The target was a helicase from Venatoribacter cucullus.

Target sequence: MKFPLLLWALSLLMKKAARNNPDFRKQLEGKDFAFQLQTADGGIVRQFVVANNSIRSKRKAHSNPAFTISFKNADTGLRILTSKDKNAFMRAIQEKDIAISGDLSLVMWFQSVSKYLKPSKKK

Starting nanobody, numbered sequentially along its chain: QVQLVESGGGLVQPGGSLRLSCAASGFWIMMKGTYWVRQAPGKGPEWLSHMDPYFKRVKYTDSVKGRFTISRDNAKNTLYLQMNSLKPDDTAVYYCVAYYRPINLANYWGQGTQVTVSS

The predicted pose of the binder on its target:
């Protein structure tokens, strides 16, 4: 049950960064797309919509995501998304722990903005 | 079934050139959208170039535009990345990626080839 909570927490971190971090807001400029993170069996899914310099998210598959990242299982998703190793994402692709469909340039955008999505120390 | 194998990496001096190859098997490379992606030590992956199968358009990220050229040899079922004016910042593992357009199919990735630009 930790992976659905992590995805929900990720949505809150993105919304917080969109409100409070000017550098993250620059990364949202001109963006209008949806993406989703899920387990391969479809048991856990969350959509994220980037539009109007803001983030919306639901625990539901999107009808037309620009990309989807499918994790082999929940434990794999938890491990990869919480890893501080910059190589974890590419290693996961090579080891077949994740599968990616859709617009790879936007997947790379998502990877590049992860640095803005850290919990505050004051929290 | 589907396999992409990169080759042609190695050690090169700054200002030098390399040509990377990506040999495809189990499918026809000309029928796919293709990318070159790299990951430098300690950094996240970076998209470099994209070749559209249907319109034969090519796009490049700004950091490589003018220096790198993607091309394809359909008879050899092979994608290429010609890299000129190499800089130390180009040191990375380079990956070839293929996918079907216009639908959201899984991307297929090679194992990568190391490029090191150093004196």
């Amino acid at each position: 049950m930790k992976f659905p909570l992590l995805l929900w927490a990720l949505s809150l971190l993105m919304k917080k960064a969109a409100r409070n971090n000017p550098d993250f807001r620059k990364q949202l400029e001109g963006k209008d797309f949806a993406f989703q993170l899920q387990t391969a069996d479809g048991g856990i899914v969350r959509q994220f919509v980037v539009a109007n310099n803001s983030i919306r998210s639901k625990r539901k598959a999107h009808s037309n995501p620009a990309f989807t990242i499918s994790f082999k299982n929940a434990d794999t998703g938890l491990r990869i998304l919480t890893s501080k190793d910059k190589n974890a994402f590419m290693r996961a692709i090579q080891e077949k722990d994740i599968a990616i469909s859709g617009d790879l340039s936007l997947v790379m955008w998502f990877q590049s903005v992860s640095k803005y999505l850290k919990p505050s120390k004051k929290k | 079934q589907v396999q992409l194998v990169e080759s042609g990496g190695g050690l090169v001096q700054p200002g030098g050139s390399l040509r990377l190859s990506c040999a495809a098997s189990g499918f026809w490379i000309m029928m796919k959208g293709t990318y070159w992606v790299r990951q430098a030590p300690g950094k996240g992956p970076e998209w470099l170039s994209h070749m559209d199968p249907y319109f034969k358009r090519v796009k490049y990220t700004d950091s490589v535009k003018g220096r790198f050229t993607i091309s394809r040899d359909n008879a050899k079922n092979t994608l290429y990345l010609q890299m000129n004016s190499l800089k130390p910042d180009d040191t990375a593992v380079y990956y070839c990626v293929a996918y079907y357009r216009p639908i959201n199919l899984a991307n297929y990735w090679g194992q990568g080839t190391q490029v090191t630009v150093s004196s």

All structures and outcomes here were computed rather than measured, so every effect on binding is a prediction.

The first variant, N107->F in the binder's CDR3, was predicted to bind worse than the starting design. N107 had formed a backbone-to-backbone hydrogen bond with target I100, and with phenylalanine the binder could not be placed reliably. A side chain can influence a main-chain bond, and the bulky ring may have disturbed this one. The starting design remained the baseline.

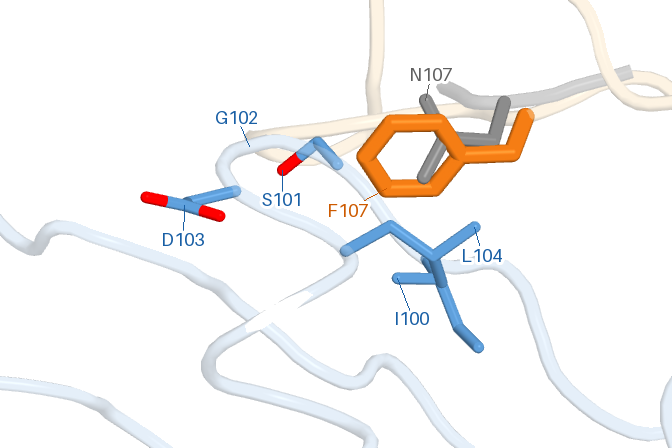
N107->F overlaid on the earlier pose, with the old side chain in gray, the new one in orange and target I100 to L104 in blue. Throughout, dashed lines are the polar contacts of just the one model drawn; a bond that most other predictions lack is treated as absent in the text.

With L105->G, also in CDR3, the modelled interface improved greatly. Leucine had only brushed target I100 and S101, whereas glycine made a main-chain hydrogen bond with target G102. Glycine can adopt backbone angles that other residues disfavor, which may have let the loop settle closer. This variant became the baseline.

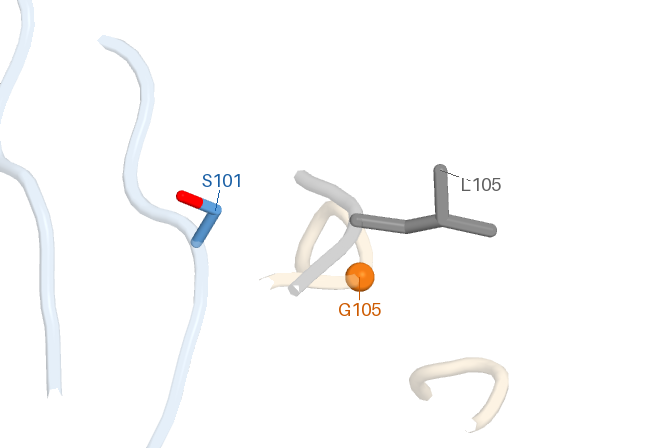
L105->G beside target S101.

P53->F, in CDR2, scored below that baseline. Neither residue made a persistent contact with the target, yet the backbone bond between binder N107 and target I100 disappeared. Replacing a rigid proline may have shifted the loops indirectly, but the local contacts did not explain the loss.

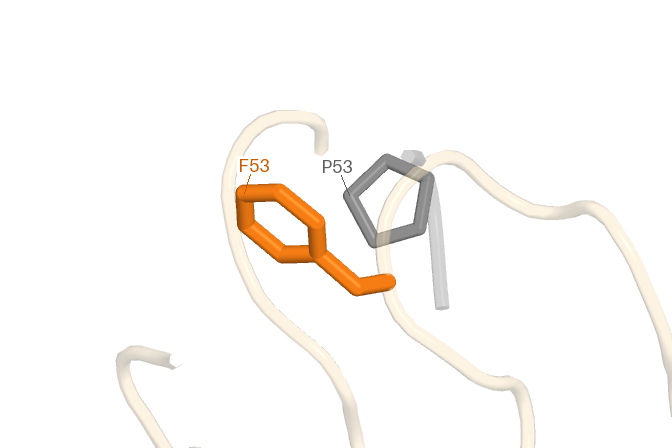
P53->F, with no target residue near enough to be drawn.

The CDR3 substitution N104->W was predicted to weaken binding sharply. Asparagine had lightly touched target N64, P65, A66, S101 and G102, and the variant had no dependable binding position. Light contact does not guarantee spare room, and tryptophan may have been too large for this edge of the site.

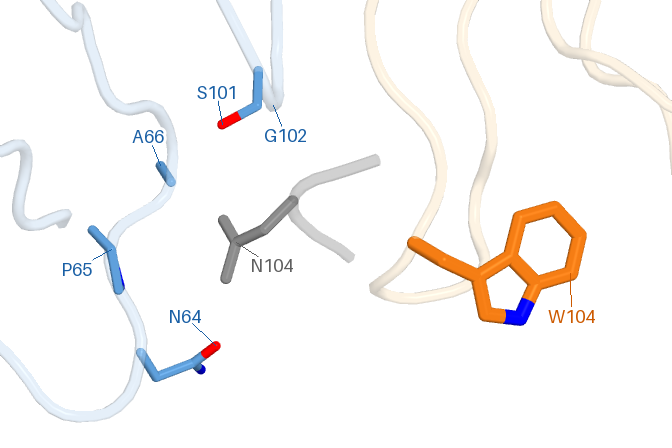
N104->W overlaid on the earlier pose, near target N64 to A66, S101 and G102.

N107->A scored far below the baseline. Here asparagine both packed against target I100 and bonded to its backbone, while alanine yielded no convincing complex. Since alanine retains the same main-chain groups, the result suggested that the side chain mattered too.

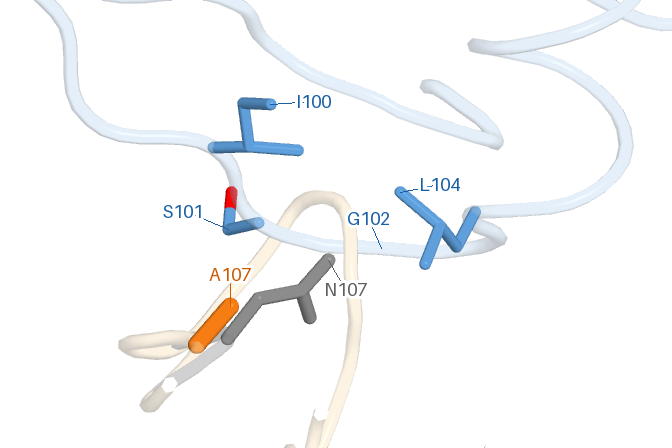
N107->A overlaid on the earlier pose, near target I100 to G102 and L104.

A larger residue at the same position, N107->W, was predicted to bind much worse. Asparagine's packing and hydrogen bond at target I100 gave way to an uncertain placement. More surface was evidently not sufficient, perhaps because a rigid indole fitted poorly beside the target strand.

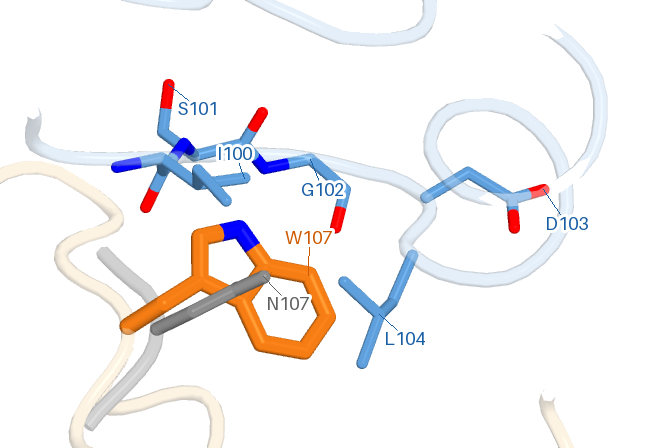
N107->W overlaid on the earlier pose, alongside target I100 to L104.

The modelled interface deteriorated severely with N104->M. Asparagine had skirted target N64 to A66, S101 and G102, and methionine left the binder without a well-defined position. Because methionine is flexible and slimmer than tryptophan, the loss of asparagine's polarity or backbone preferences became a plausible explanation for both.

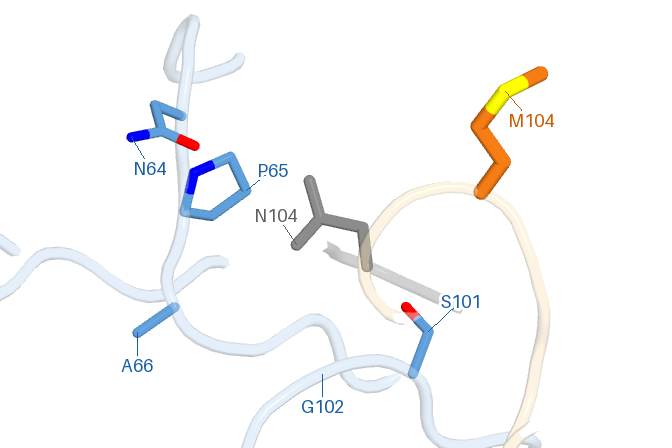
N104->M overlaid on the earlier pose, near target N64 to A66, S101 and G102.

In CDR1, Y35->S was predicted to diminish binding greatly. Tyrosine had packed against target L104 and hydrogen-bonded to its backbone, and no reliable complex emerged without it. Serine also carries a hydroxyl, but it probably could not reach as far, and it offers no ring for packing.

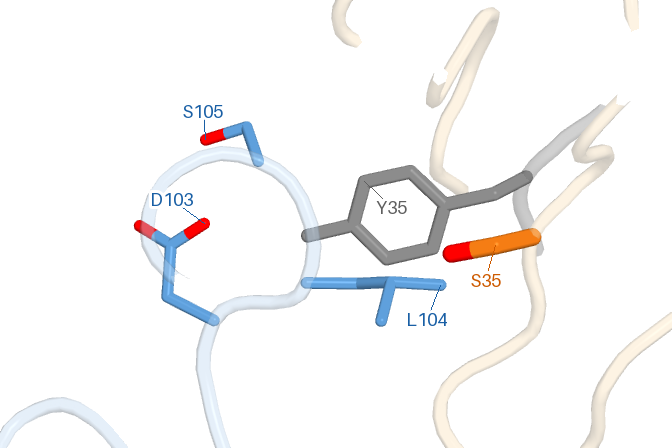
Y35->S beside target D103, L104 and S105.

N107->T scored far below the baseline. Asparagine had held target I100 through packing and a backbone bond, whereas this variant's placement was unresolved. Threonine is polar and similar in size, so its branch next to the backbone may have been the difficulty.

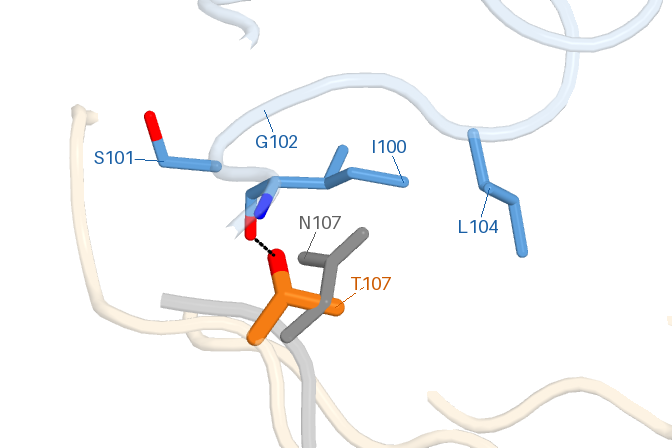
N107->T near target I100 to G102 and L104.

V97->F, at the base of CDR3, was predicted to bind much worse. Valine had rested against target L104, and phenylalanine gave no trustworthy arrangement of the two proteins. Both residues are hydrophobic, which pointed to size or shape as the likely problem.

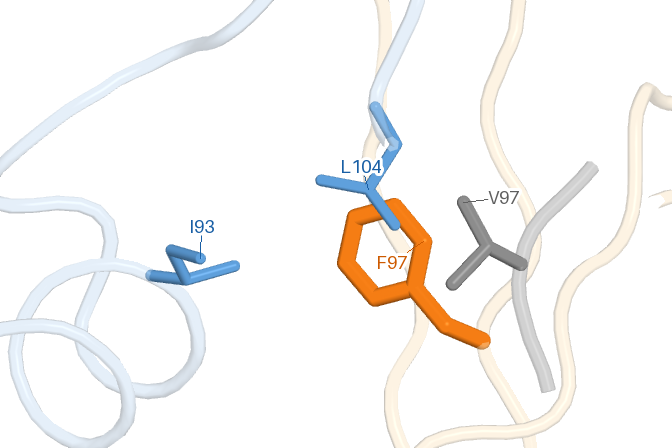
V97->F beside target I93 and L104.

N107->Q was predicted to boost binding. Glutamine kept the packing on target I100 and traded the backbone bond there for a hydrogen bond to the backbone of target G102. Its extra methylene may have given the amide a more useful reach. Elsewhere, binder V37 gained packing on target M108, while binder G42 lost a backbone hydrogen bond to target K86. The new baseline carried L105->G/N107->Q.

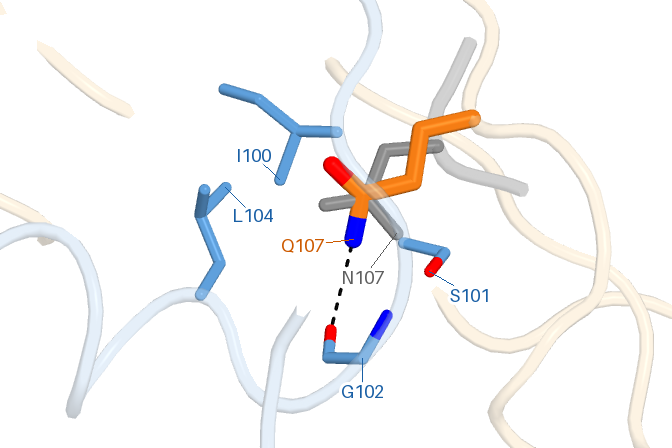
N107->Q near target I100 to G102 and L104.

The reversion G105->L made the modelled interface deteriorate sharply. In this baseline glycine only grazed target I100 and S101, yet restoring leucine left the binder without a credible position. Glycine's value therefore seemed to lie in its small size or flexibility more than in any single contact.

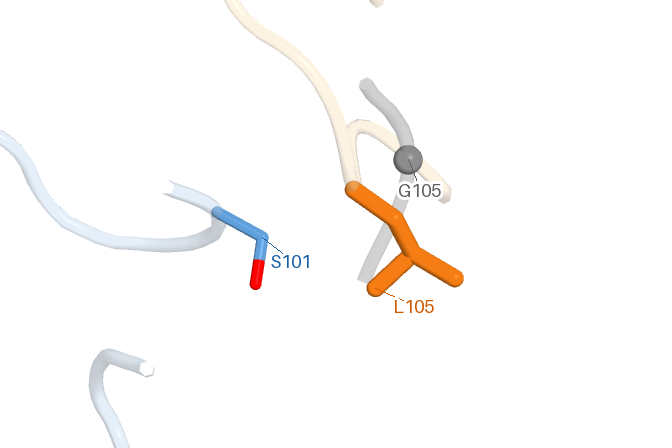
G105->L beside target S101.

Y35->V was predicted to weaken binding greatly. Tyrosine's packing and hydrogen bond at target L104 gave way to a poorly defined complex. Valine is hydrophobic, but it was probably too short to replace the ring, and its side chain cannot form a hydrogen bond.

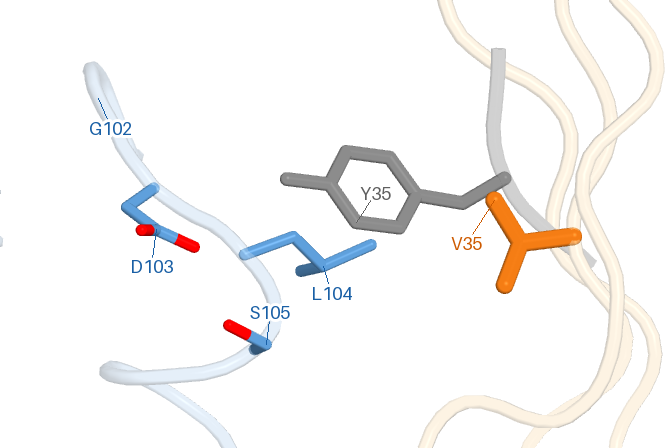
Y35->V alongside target G102 to S105.

V97->W scored far below the baseline. Valine had packed on target L104, and with tryptophan the binder again could not be positioned with confidence. Together with the phenylalanine result, this suggested a space too tight for an aromatic ring.

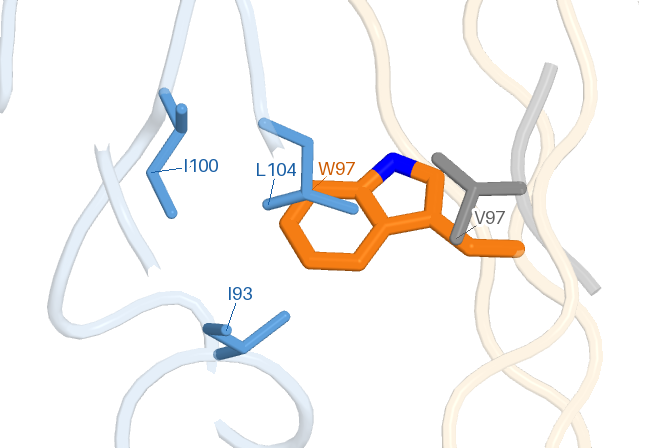
V97->W near target I93, I100 and L104.

With Q107->F, the binder was predicted to bind much worse. Phenylalanine packed on target I100 and L104 but lacked glutamine's hydrogen bond to target G102. Although binder P45 gained contact with target F89, binder Y35 lost its hydrogen bond to target L104, and binder V97 no longer packed there. The ring may have won its new contact by displacing better partners.

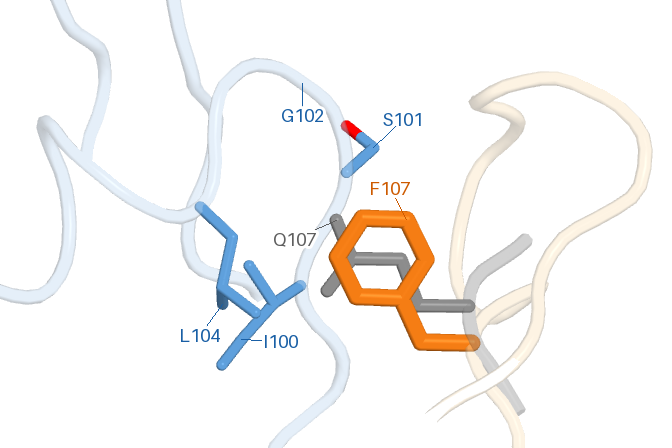
Q107->F near target I100 to G102 and L104.

N104->L was predicted to diminish binding steeply. Asparagine had only skimmed target S101, while leucine packed on target A66. Binder P45 also gained packing on target F89, but binder Q39 lost its hydrogen bond to target N87. These distant changes suggested that the binder had shifted, at a cost the added packing did not repay.

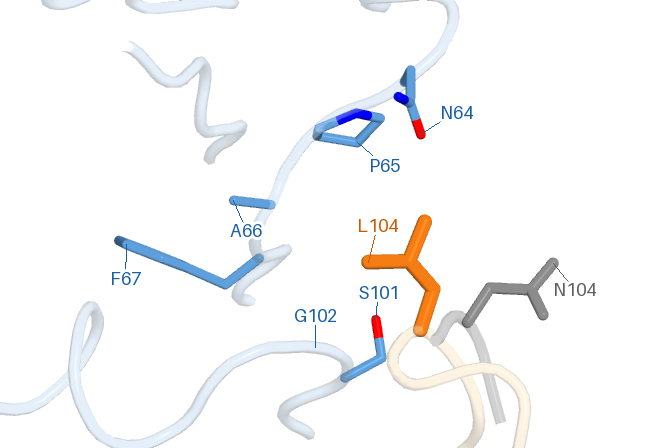
N104->L near target N64 to F67, S101 and G102.

The neighboring CDR3 substitution I103->F scored below the baseline. Isoleucine had made a main-chain hydrogen bond with target G102, whereas phenylalanine kept no consistent target contact. Isoleucine favors an extended backbone, which may have helped align that bond.

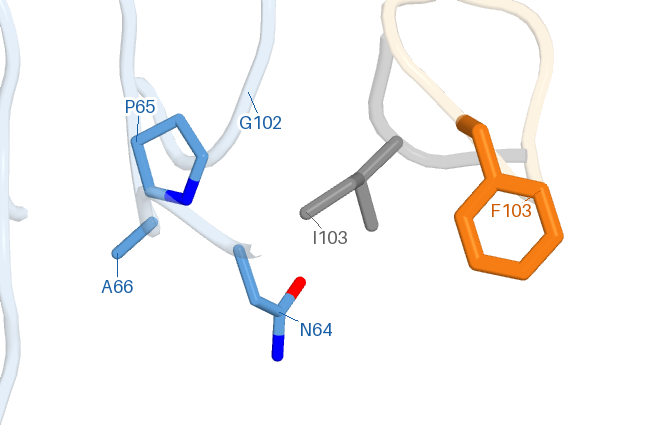
I103->F near target N64 to A66 and G102.

Y35->H was predicted to weaken binding. Histidine preserved the packing on target L104 but lost the hydrogen bond to its backbone. The penalty was milder than with serine or valine, consistent with a ring doing part of the job and tyrosine's hydroxyl adding to it.

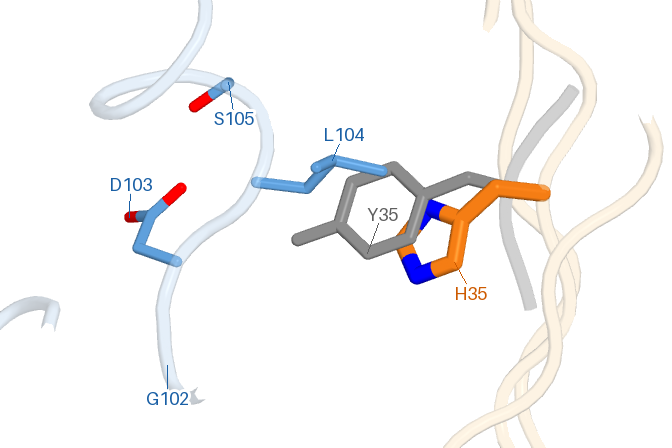
Y35->H alongside target G102 to S105.

The best design overall carried L105->G/N107->Q. It was predicted to bind far better than the starting nanobody, although confidence in its modelled interface was only moderate.

Final sequence: QVQLVESGGGLVQPGGSLRLSCAASGFWIMMKGTYWVRQAPGKGPEWLSHMDPYFKRVKYTDSVKGRFTISRDNAKNTLYLQMNSLKPDDTAVYYCVAYYRPINGAQYWGQGTQVTVSS

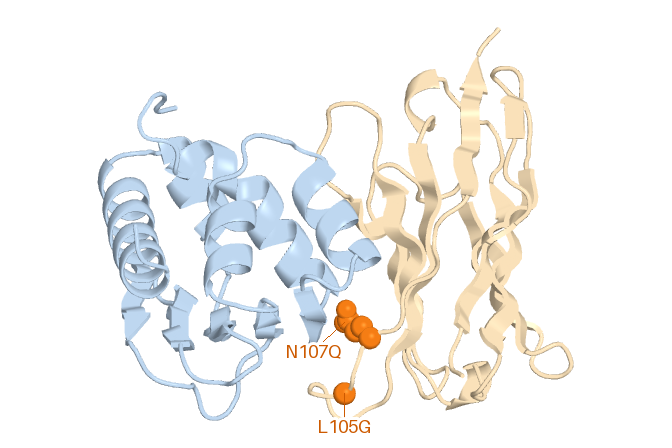
The final complex, with the target in pale blue, the binder in pale orange and the side chains that differ from the start as orange spheres.

The predictions favored a binder that covered the target's hydrophobic helical residues and hydrogen-bonded to the backbone nearby. Framework residues supplied much of the cover: binder W109 packed on target M90, I93 and L104, while binder V37, P45, W47 and Y95 together covered target M90, S105 and M108. Binder Q39 hydrogen-bonded to target K86 and N87, and the backbone of binder G110 to target Q94. These positions were never varied, so their importance was inferred from contacts alone.

In the binder's loops, the predictions favored tyrosine at 35 and a compact valine at 97, both against target L104. Along target I100 to G102, they preferred isoleucine at binder position 103, a small polar asparagine at 104, glycine at 105 and glutamine's flexible amide at 107. Proline was also preferred to phenylalanine at 53, away from the interface. The changes to avoid were shorter side chains at 35, aromatic rings at 97, 103 or 107, alanine or threonine at 107, hydrophobic replacements at 104, and leucine at 105.